# Shaping a nanobody against the lipoprotein Blc

The target is Blc, an outer membrane lipoprotein from Silvimonas.

Target sequence: MRCIRYVCWLMLLAPGAFADPVQSVPLLEVDRYLGTWYEIGHLPMFFQRNCVSDTTAQYSKNADGTIAVTNTCRHEDRQLDTAHGTASVMPNSGNARLKVQFFWPFNGDYWVIGLAPDYHWALVGSPNNKYLWLLSRSPTLAQTDVDTALQIARRQGYDLDKFIYTPHSDR

Starting nanobody: QVQLQESGGGLVQPGGSLRLSCAASGTTIEDDVLGWYRQAPGKERELVASINDDGDPKYAESVEGRFTISRDNVKNTLYLQMNSLKPEDTAMYYCRDFEDDSWGQGTQVTVSS

Backbone model:
């Protein structure tokens, strides 16, 4: 029995599961990404502290080439709350990394890190692993698509223990 | 229980400098979205500087180039370096942690005319 075998085994068991770096998709066709998205789930964030259901995002082009963002959610008192923002595509990102400003002075990183080939779902995250959204063109998403999207997030170091599924009652 | 405690305010001449501190307890501020607000007498409280979860700072136009927000994760403390102070910077200064919507009680900054 050689020490080399135990050393190789210990190196294969190196501590710390290494997640892949957060990586956006190679290309986002912006025109195909516009319109209405339903949130299927998200990691907790303070912008959504009061949102309990029916969370949606609407994207459209502004005349200056930026993207208008309209996020809507329902509060516990059943009132709809709407936030407006502007997104700018980061250069040399295949359009898949955006900066979004919802209210002065905050910019958030918006990286499309997973995307269905037909654009029926998208996975969006911040590069520091703090924020994550699973989006769908419908208020529901098939479990196989959810599992595929969340596996991408796990591989890229997102902690999904706190992932929150978003109820949708009305469109 | 989250507590935020501001310090470092005082009386300073125009053109002078102050460094405000906001010590946090009951939470860690690493990766938190944080900000400094000020409220002059008879005015509404206004955001003057913020730092996001990536450490990217933003400033109100009236203080950009003069104020610097930073945090020290080891000391669990948020800072505001204020240079080239003007009489219009006179206000009560508050720190805020946006993650739990907590506020400090404020520290007074007075820039003598």
């Amino acid at each position: 029995m050689r020490c080399i075998r135990y050393v190789c085994w210990l190196m294969l068991l190196a501590p710390g599961a290494f997640a892949d770096p957060v990586q956006s998709v190679p290309l986002l066709e912006v025109d195909r990404y516009l319109g209405t998205w339903y949130e299927i789930g998200h990691l907790p964030m303070f912008f959504q502290r009061n949102c309990v259901s029916d969370t949606t995002a609407q994207y459209s082009k502004n005349a200056d080439g930026t993207i208008a963002v309209t996020n809507t959610c329902r509060h516990e008192d059943r009132q709809l709350d709407t936030a407006h923002g502007t997104a700018s595509v980061m250069p040399n990102s295949g359009n898949a990394r955006l900066k979004v400003q919802f209210f002065w002075p905050f910019n958030g990183d918006y990286w499309v890190i997973g995307l269905a080939p037909d654009y029926h779902w998208a996975l969006v995250g911040s590069p520091n692993n703090k924020y994550l959204w699973l989006l769908s063109r419908s208020p529901t998403l098939a479990q196989t698509d959810v599992d595929t999207a969340l596996q991408i997030a796990r591989r890229q170091g997102y902690d999904l223990d706190k992932f929150i599924y978003t109820p949708h009652s009305d469109r | 229980q989250v507590q935020l405690q501001e310090s470092g305010g005082g009386l300073v001449q125009p053109g002078g400098s102050l460094r405000l501190s906001c010590a946090a307890s009951g939470t860690t501020i690493e990766d938190d979205v944080l900000g400094w607000y000020r409220q002059a007498p008879g005015k509404e409280r206004e955001l003057v500087a913020s730092i996001n979860d990536d450490g990217d700072p933003k400033y109100a136009e009236s203080v950009e180039g003069r104020f610097t927000i930073s945090r020290d994760n080891v000391k669990n403390t948020l800072y505001l370096q204020m240079n080239s102070l003007k009489p219009e910077d006179t206000a009560m200064y508050y720190c805020r942690d946006f993650e739990d919507d907590s506020w400090g009680q404020g520290t007074q900054v007075t820039v003598s005319s």

The site on Blc combines strand residues K99, F106, N107, D109 and Y131 with loop residues F46, R49, W104, P105, N128 and K130. It offers aromatic and other nonpolar surfaces alongside charged and hydrogen-bonding groups. Numbering runs sequentially along each chain, without an antibody scheme.

Each candidate makes one or two replacements in the nanobody and is compared with the running best, initially the starting design. All structures and binding effects here are computed, not measured.

## 1. D31M

D31M, in CDR1, is predicted to impair binding. The original D31 makes a backbone hydrogen bond to Blc's K130. Methionine could in principle keep that bond, but the candidate cannot be placed reliably, so the cause is unclear.

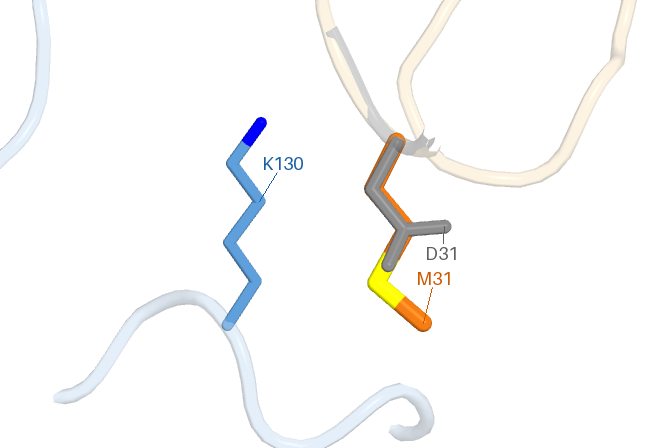
D31M overlaid on the earlier pose near Blc's K130, with the old side chain gray, the new one orange and the target blue. Only one of the repeated predictions is pictured each time, with dashes for its possible hydrogen bonds; some don't hold up in repeat predictions, and the text doesn't count them.

## 2. Y59F+F98L

Y59F+F98L is expected to hurt. In the running best, Y59 in CDR2 only grazes Blc's W104, whereas F98 in CDR3 rests against Blc's F46 and F106 and forms a backbone hydrogen bond with its R49. No dependable complex emerges. Lost aromatic packing is a plausible cause, though neither replacement is isolated.

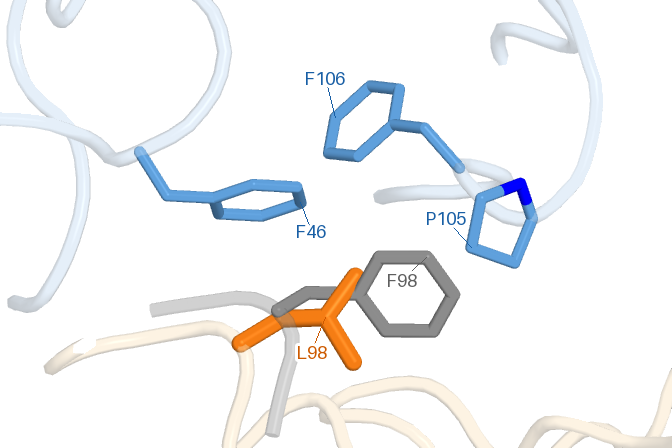
F98L beside Blc's F46, P105 and F106.

## 3. D53V+F98V

Together, D53V+F98V are predicted to impair binding severely. D53, in CDR2, hydrogen-bonds to Blc's N128 and lies against its Y131. Valine offers neither a polar side chain there nor the reach of a ring at 98. Either loss could matter, and the new arrangement is uncertain.

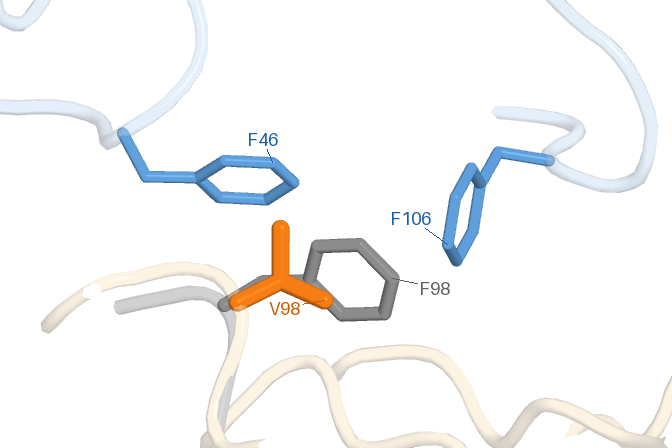
F98V overlaid on the earlier pose, with Blc's F46 and F106.

## 4. D31M+D100T

D31M+D100T is predicted to improve binding and becomes the running best. M31 keeps the backbone bond to Blc's K130 and adds packing against that residue and N128. In CDR3, T100 only brushes Blc's R49, as the aspartate does, while the nanobody's D56 loses its salt bridge to Blc's K99.

Since D31M alone is unfavorable, D100T makes the difference in this background, although its contacts do not explain why.

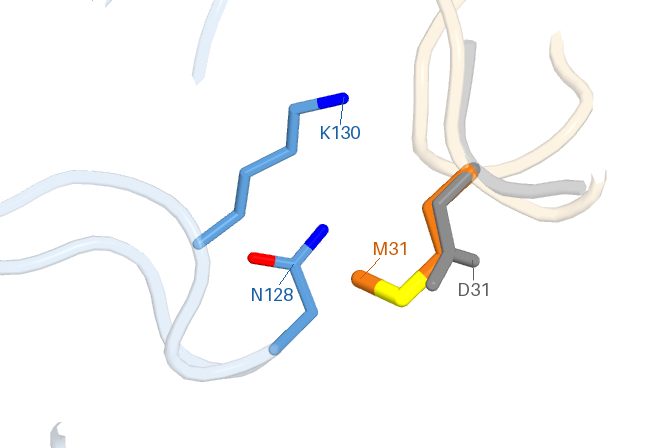
D31M beside Blc's N128 and K130.

## 5. D54H

The CDR2 replacement D54H is expected to hurt badly. D54 sits near the like charge of Blc's D109 but also hydrogen-bonds to its N128. Histidine removes the negative charge, yet yields no reliable placement; its ring may be too bulky here.

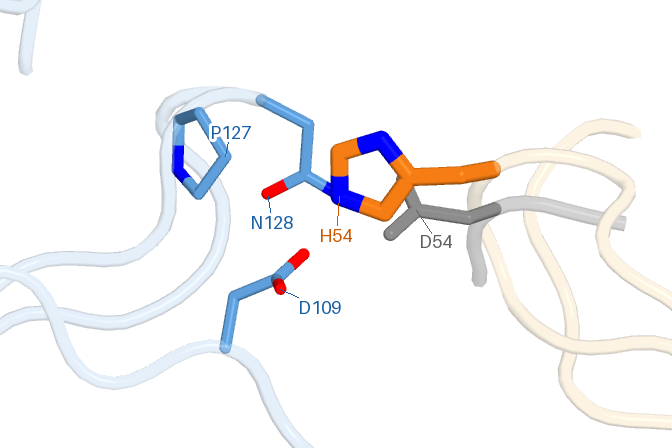
D54H with Blc's D109, P127 and N128.

## 6. N52M

N52M, also in CDR2, is expected to help and is carried forward. Asparagine scarcely reaches Blc's N107, whereas methionine settles against its P105 and F106. Covering this nonpolar surface probably outweighs the contacts that the nanobody's M31 and D53 lose with Blc's K130.

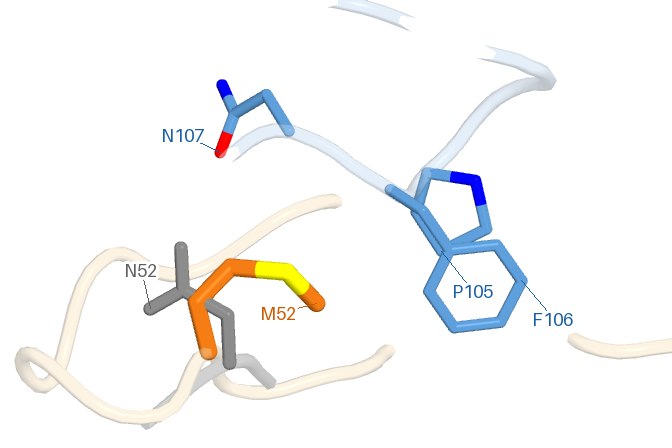
N52M with Blc's P105, F106 and N107.

## 7. K58M

With K58M in CDR2, the prediction is impaired binding. Both side chains lie against Blc's P105, and the nanobody's M31 even regains its backbone bond to Blc's K130. These contacts do not account for the setback.

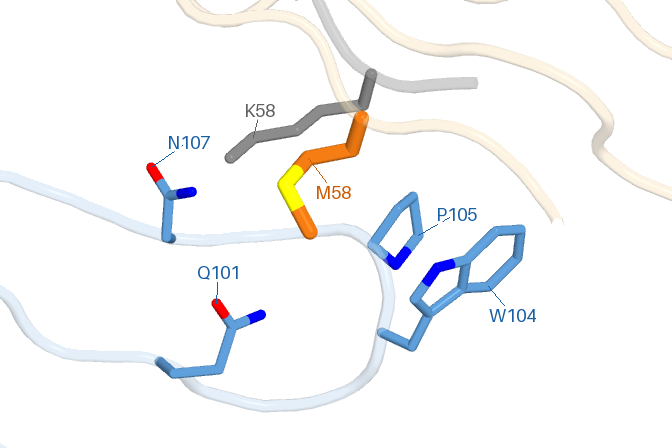
K58M among Blc's Q101, W104, P105 and N107.

## 8. F98R

F98R is predicted to impair binding greatly. It exchanges the ring that meets Blc's F46 and F106 for a flexible, charged side chain, and no trustworthy complex results. This single replacement suggests that the two target rings favor a nonpolar partner.

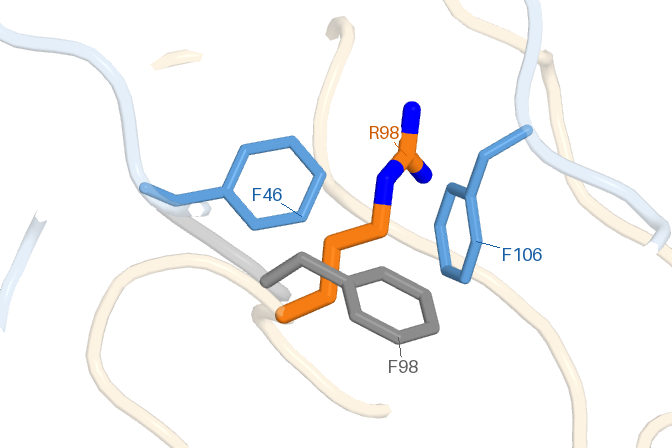
F98R overlaid on the earlier pose, with Blc's F46 and F106.

## 9. E99S

In CDR3, E99S is expected to hurt substantially. E99 lies against Blc's F46 and K130, hydrogen-bonds to its Y131 and makes a backbone bond to its R49. The candidate's position is unresolved, but short, neutral serine probably makes a poor partner for the target's positive side chains.

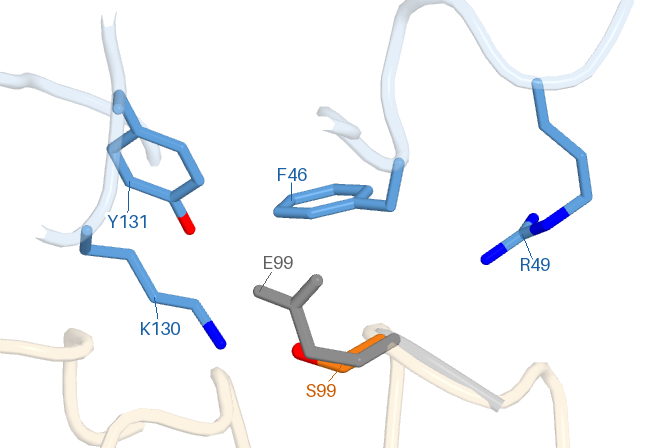
E99S overlaid on the earlier pose, with Blc's F46, R49, K130 and Y131.

## 10. D53R+F98Y

D53R+F98Y is predicted to impair binding sharply. Arginine reverses the charge and adds bulk where D53 meets Blc's N128 and Y131. Tyrosine adds a hydroxyl to the ring facing Blc's F46 and F106. With two changes and no reliable structure, the blame cannot be divided.

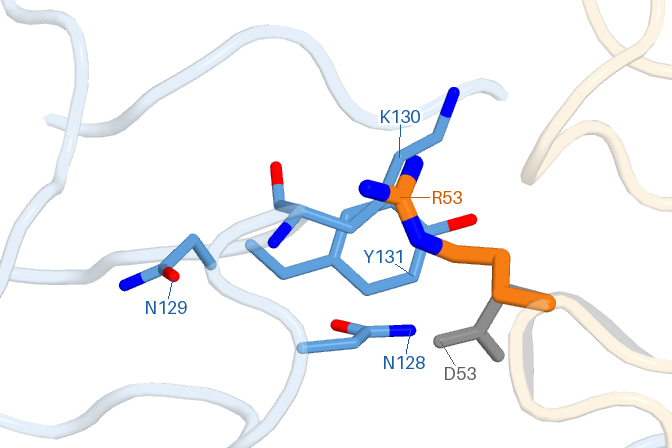
D53R overlaid on the earlier pose, with Blc's N128, N129, K130 and Y131.

## 11. M31Y+D101F

The pair M31Y+D101F is expected to hurt considerably. Y31 touches Blc's N128, as methionine does. In CDR3, F101 keeps the aspartate's contact with Blc's R49 and also reaches its F46, but the nanobody's F98 loses its backbone bond to that arginine. The added packing may come at the cost of displacing CDR3, though either replacement could be responsible.

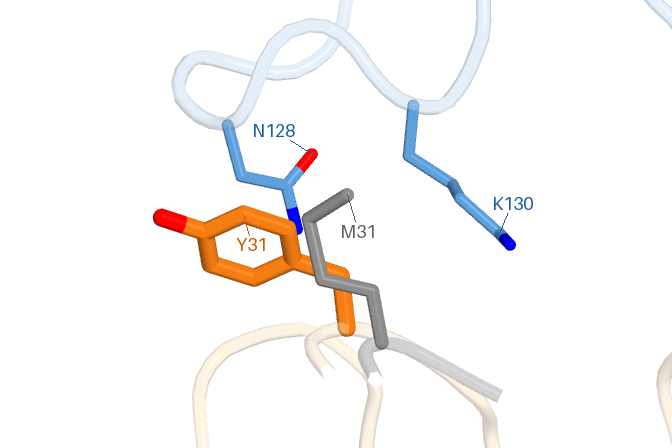
M31Y beside Blc's N128 and K130.

## 12. D54N+E99D

D54N+E99D is predicted to improve binding, and both replacements join the running best. N54 turns a like-charge encounter with Blc's D109 into a hydrogen bond, with almost no change in size. D99 gives up glutamate's contacts with Blc's F46 and Y131, keeps the backbone bond to its R49 and forms a salt bridge with its K130.

The nanobody's M31 and D53 also regain contact with that lysine. Better charge matching is a reasonable explanation, but neither replacement can take sole credit.

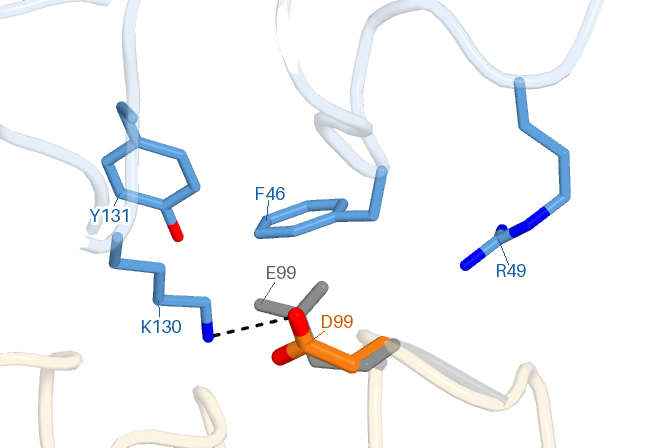
E99D among Blc's F46, R49, K130 and Y131.

## 13. D53G+D99P

Binding is predicted to be severely impaired by D53G+D99P. Glycine removes the side chain that meets Blc's N128, K130 and Y131. Proline removes the charge paired with that lysine and constrains the backbone near Blc's R49. Both could contribute, but the complex is too uncertain to tell.

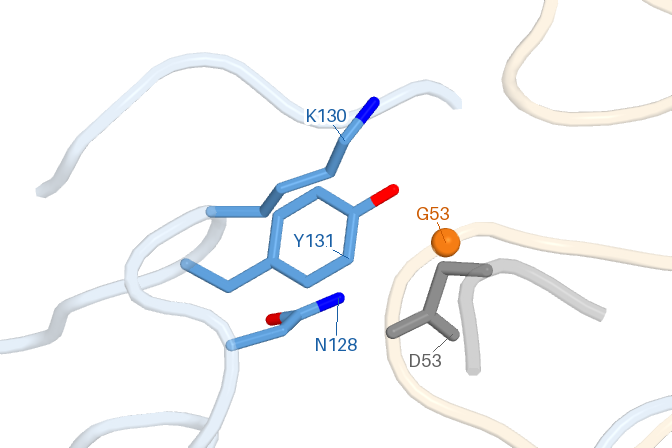
D53G with Blc's N128, K130 and Y131.

## 14. Y59W+D99G

Y59W+D99G is expected to hurt greatly. Tryptophan enlarges a residue that only skims Blc's W104, while glycine forfeits the salt bridge to its K130 and may loosen CDR3. There is no convincing placement, although the result is consistent with a preference for an acid at nanobody position 99.

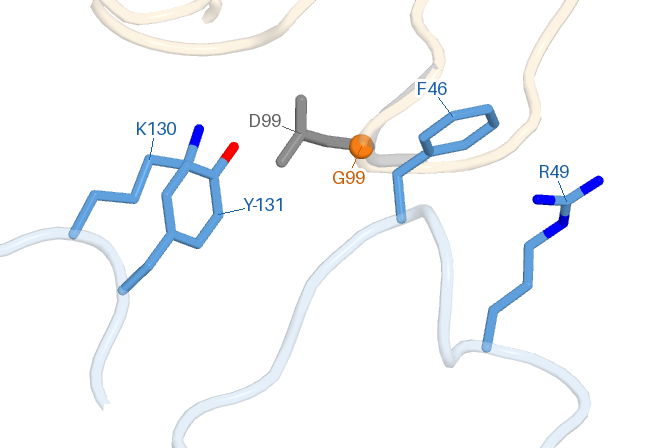
D99G with Blc's F46, R49, K130 and Y131.

## 15. V33M+Y59L

For V33M+Y59L, the prediction is heavily impaired binding. V33, in CDR1, nestles against Blc's F46 and F106, where a longer side chain might crowd the interface. Y59 has little contact with Blc's W104, but its loss may matter too. The candidate has no dependable structure to settle the question.

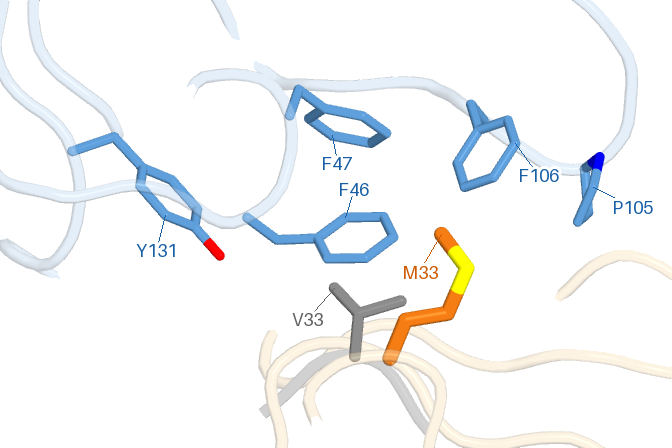
V33M among Blc's F46, F47, P105, F106 and Y131.

## 16. N54Q+D101K

N54Q+D101K is expected to hurt markedly. Glutamine lengthens the amide that hydrogen-bonds to Blc's D109, and lysine puts a positive charge where D101 lightly touches its R49. Poor fit and repulsion are both possible, but the candidate cannot be positioned with confidence.

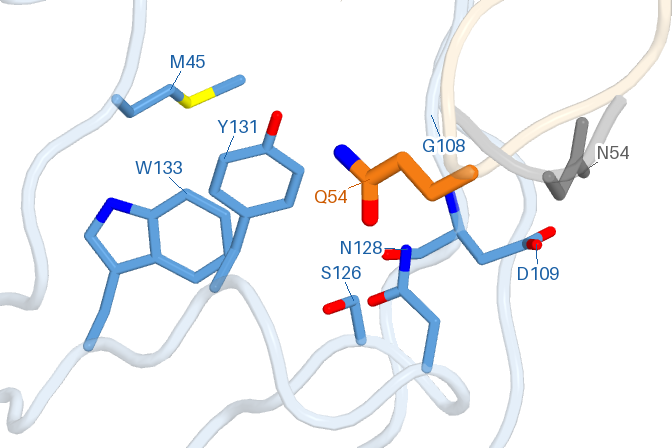
N54Q with surrounding Blc residues, including D109, N128, Y131 and W133.

## The resulting design and what Blc favors

The overall best is candidate 12, carrying D31M+N52M+D54N+E99D+D100T. Together these replacements are predicted to improve binding greatly over the start, and the interface is modelled with confidence.

Final nanobody: QVQLQESGGGLVQPGGSLRLSCAASGTTIEMDVLGWYRQAPGKERELVASIMDNGDPKYAESVEGRFTISRDNVKNTLYLQMNSLKPEDTAMYYCRDFDTDSWGQGTQVTVSS

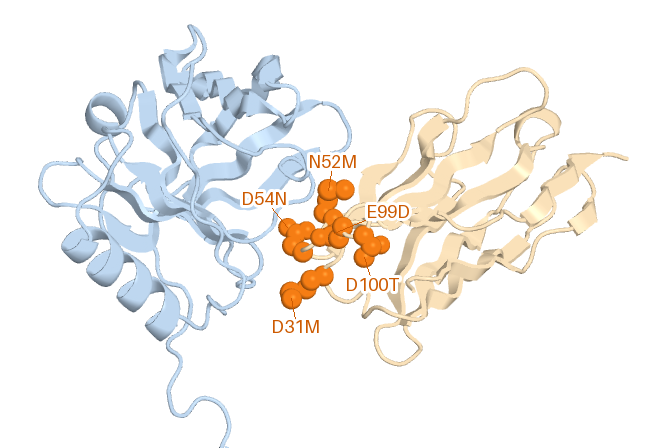
The final complex, with Blc pale blue, the nanobody pale orange and side chains that differ from the start as orange spheres.

The predictions favor a nonpolar core. The nanobody's V33 and F98 cover Blc's F46 and F106, while M52 extends the packing across Blc's P105 and F106. Framework residues L47 and A60 meet Blc's W104, and the nanobody's K58, preferred over methionine, rests on Blc's P105.

Around this core, the predictions favor compact polar partners: D53 for Blc's N128, neutral N54 for its D109, and an acid at 99 for its K130. That lysine also forms a salt bridge with the nanobody's D32 and a backbone bond with M31, a residue favored only in the company of T100. Nanobody positions 98 and 99 hold Blc's R49 through backbone hydrogen bonds.

The clearest things to avoid are arginine at 98, serine at 99 and histidine at 54, each predicted to be very costly alone. Paired replacements argue more tentatively against replacing D53 or Y59, enlarging V33, otherwise altering the F98 ring, or adding bulk or positive charge at 101.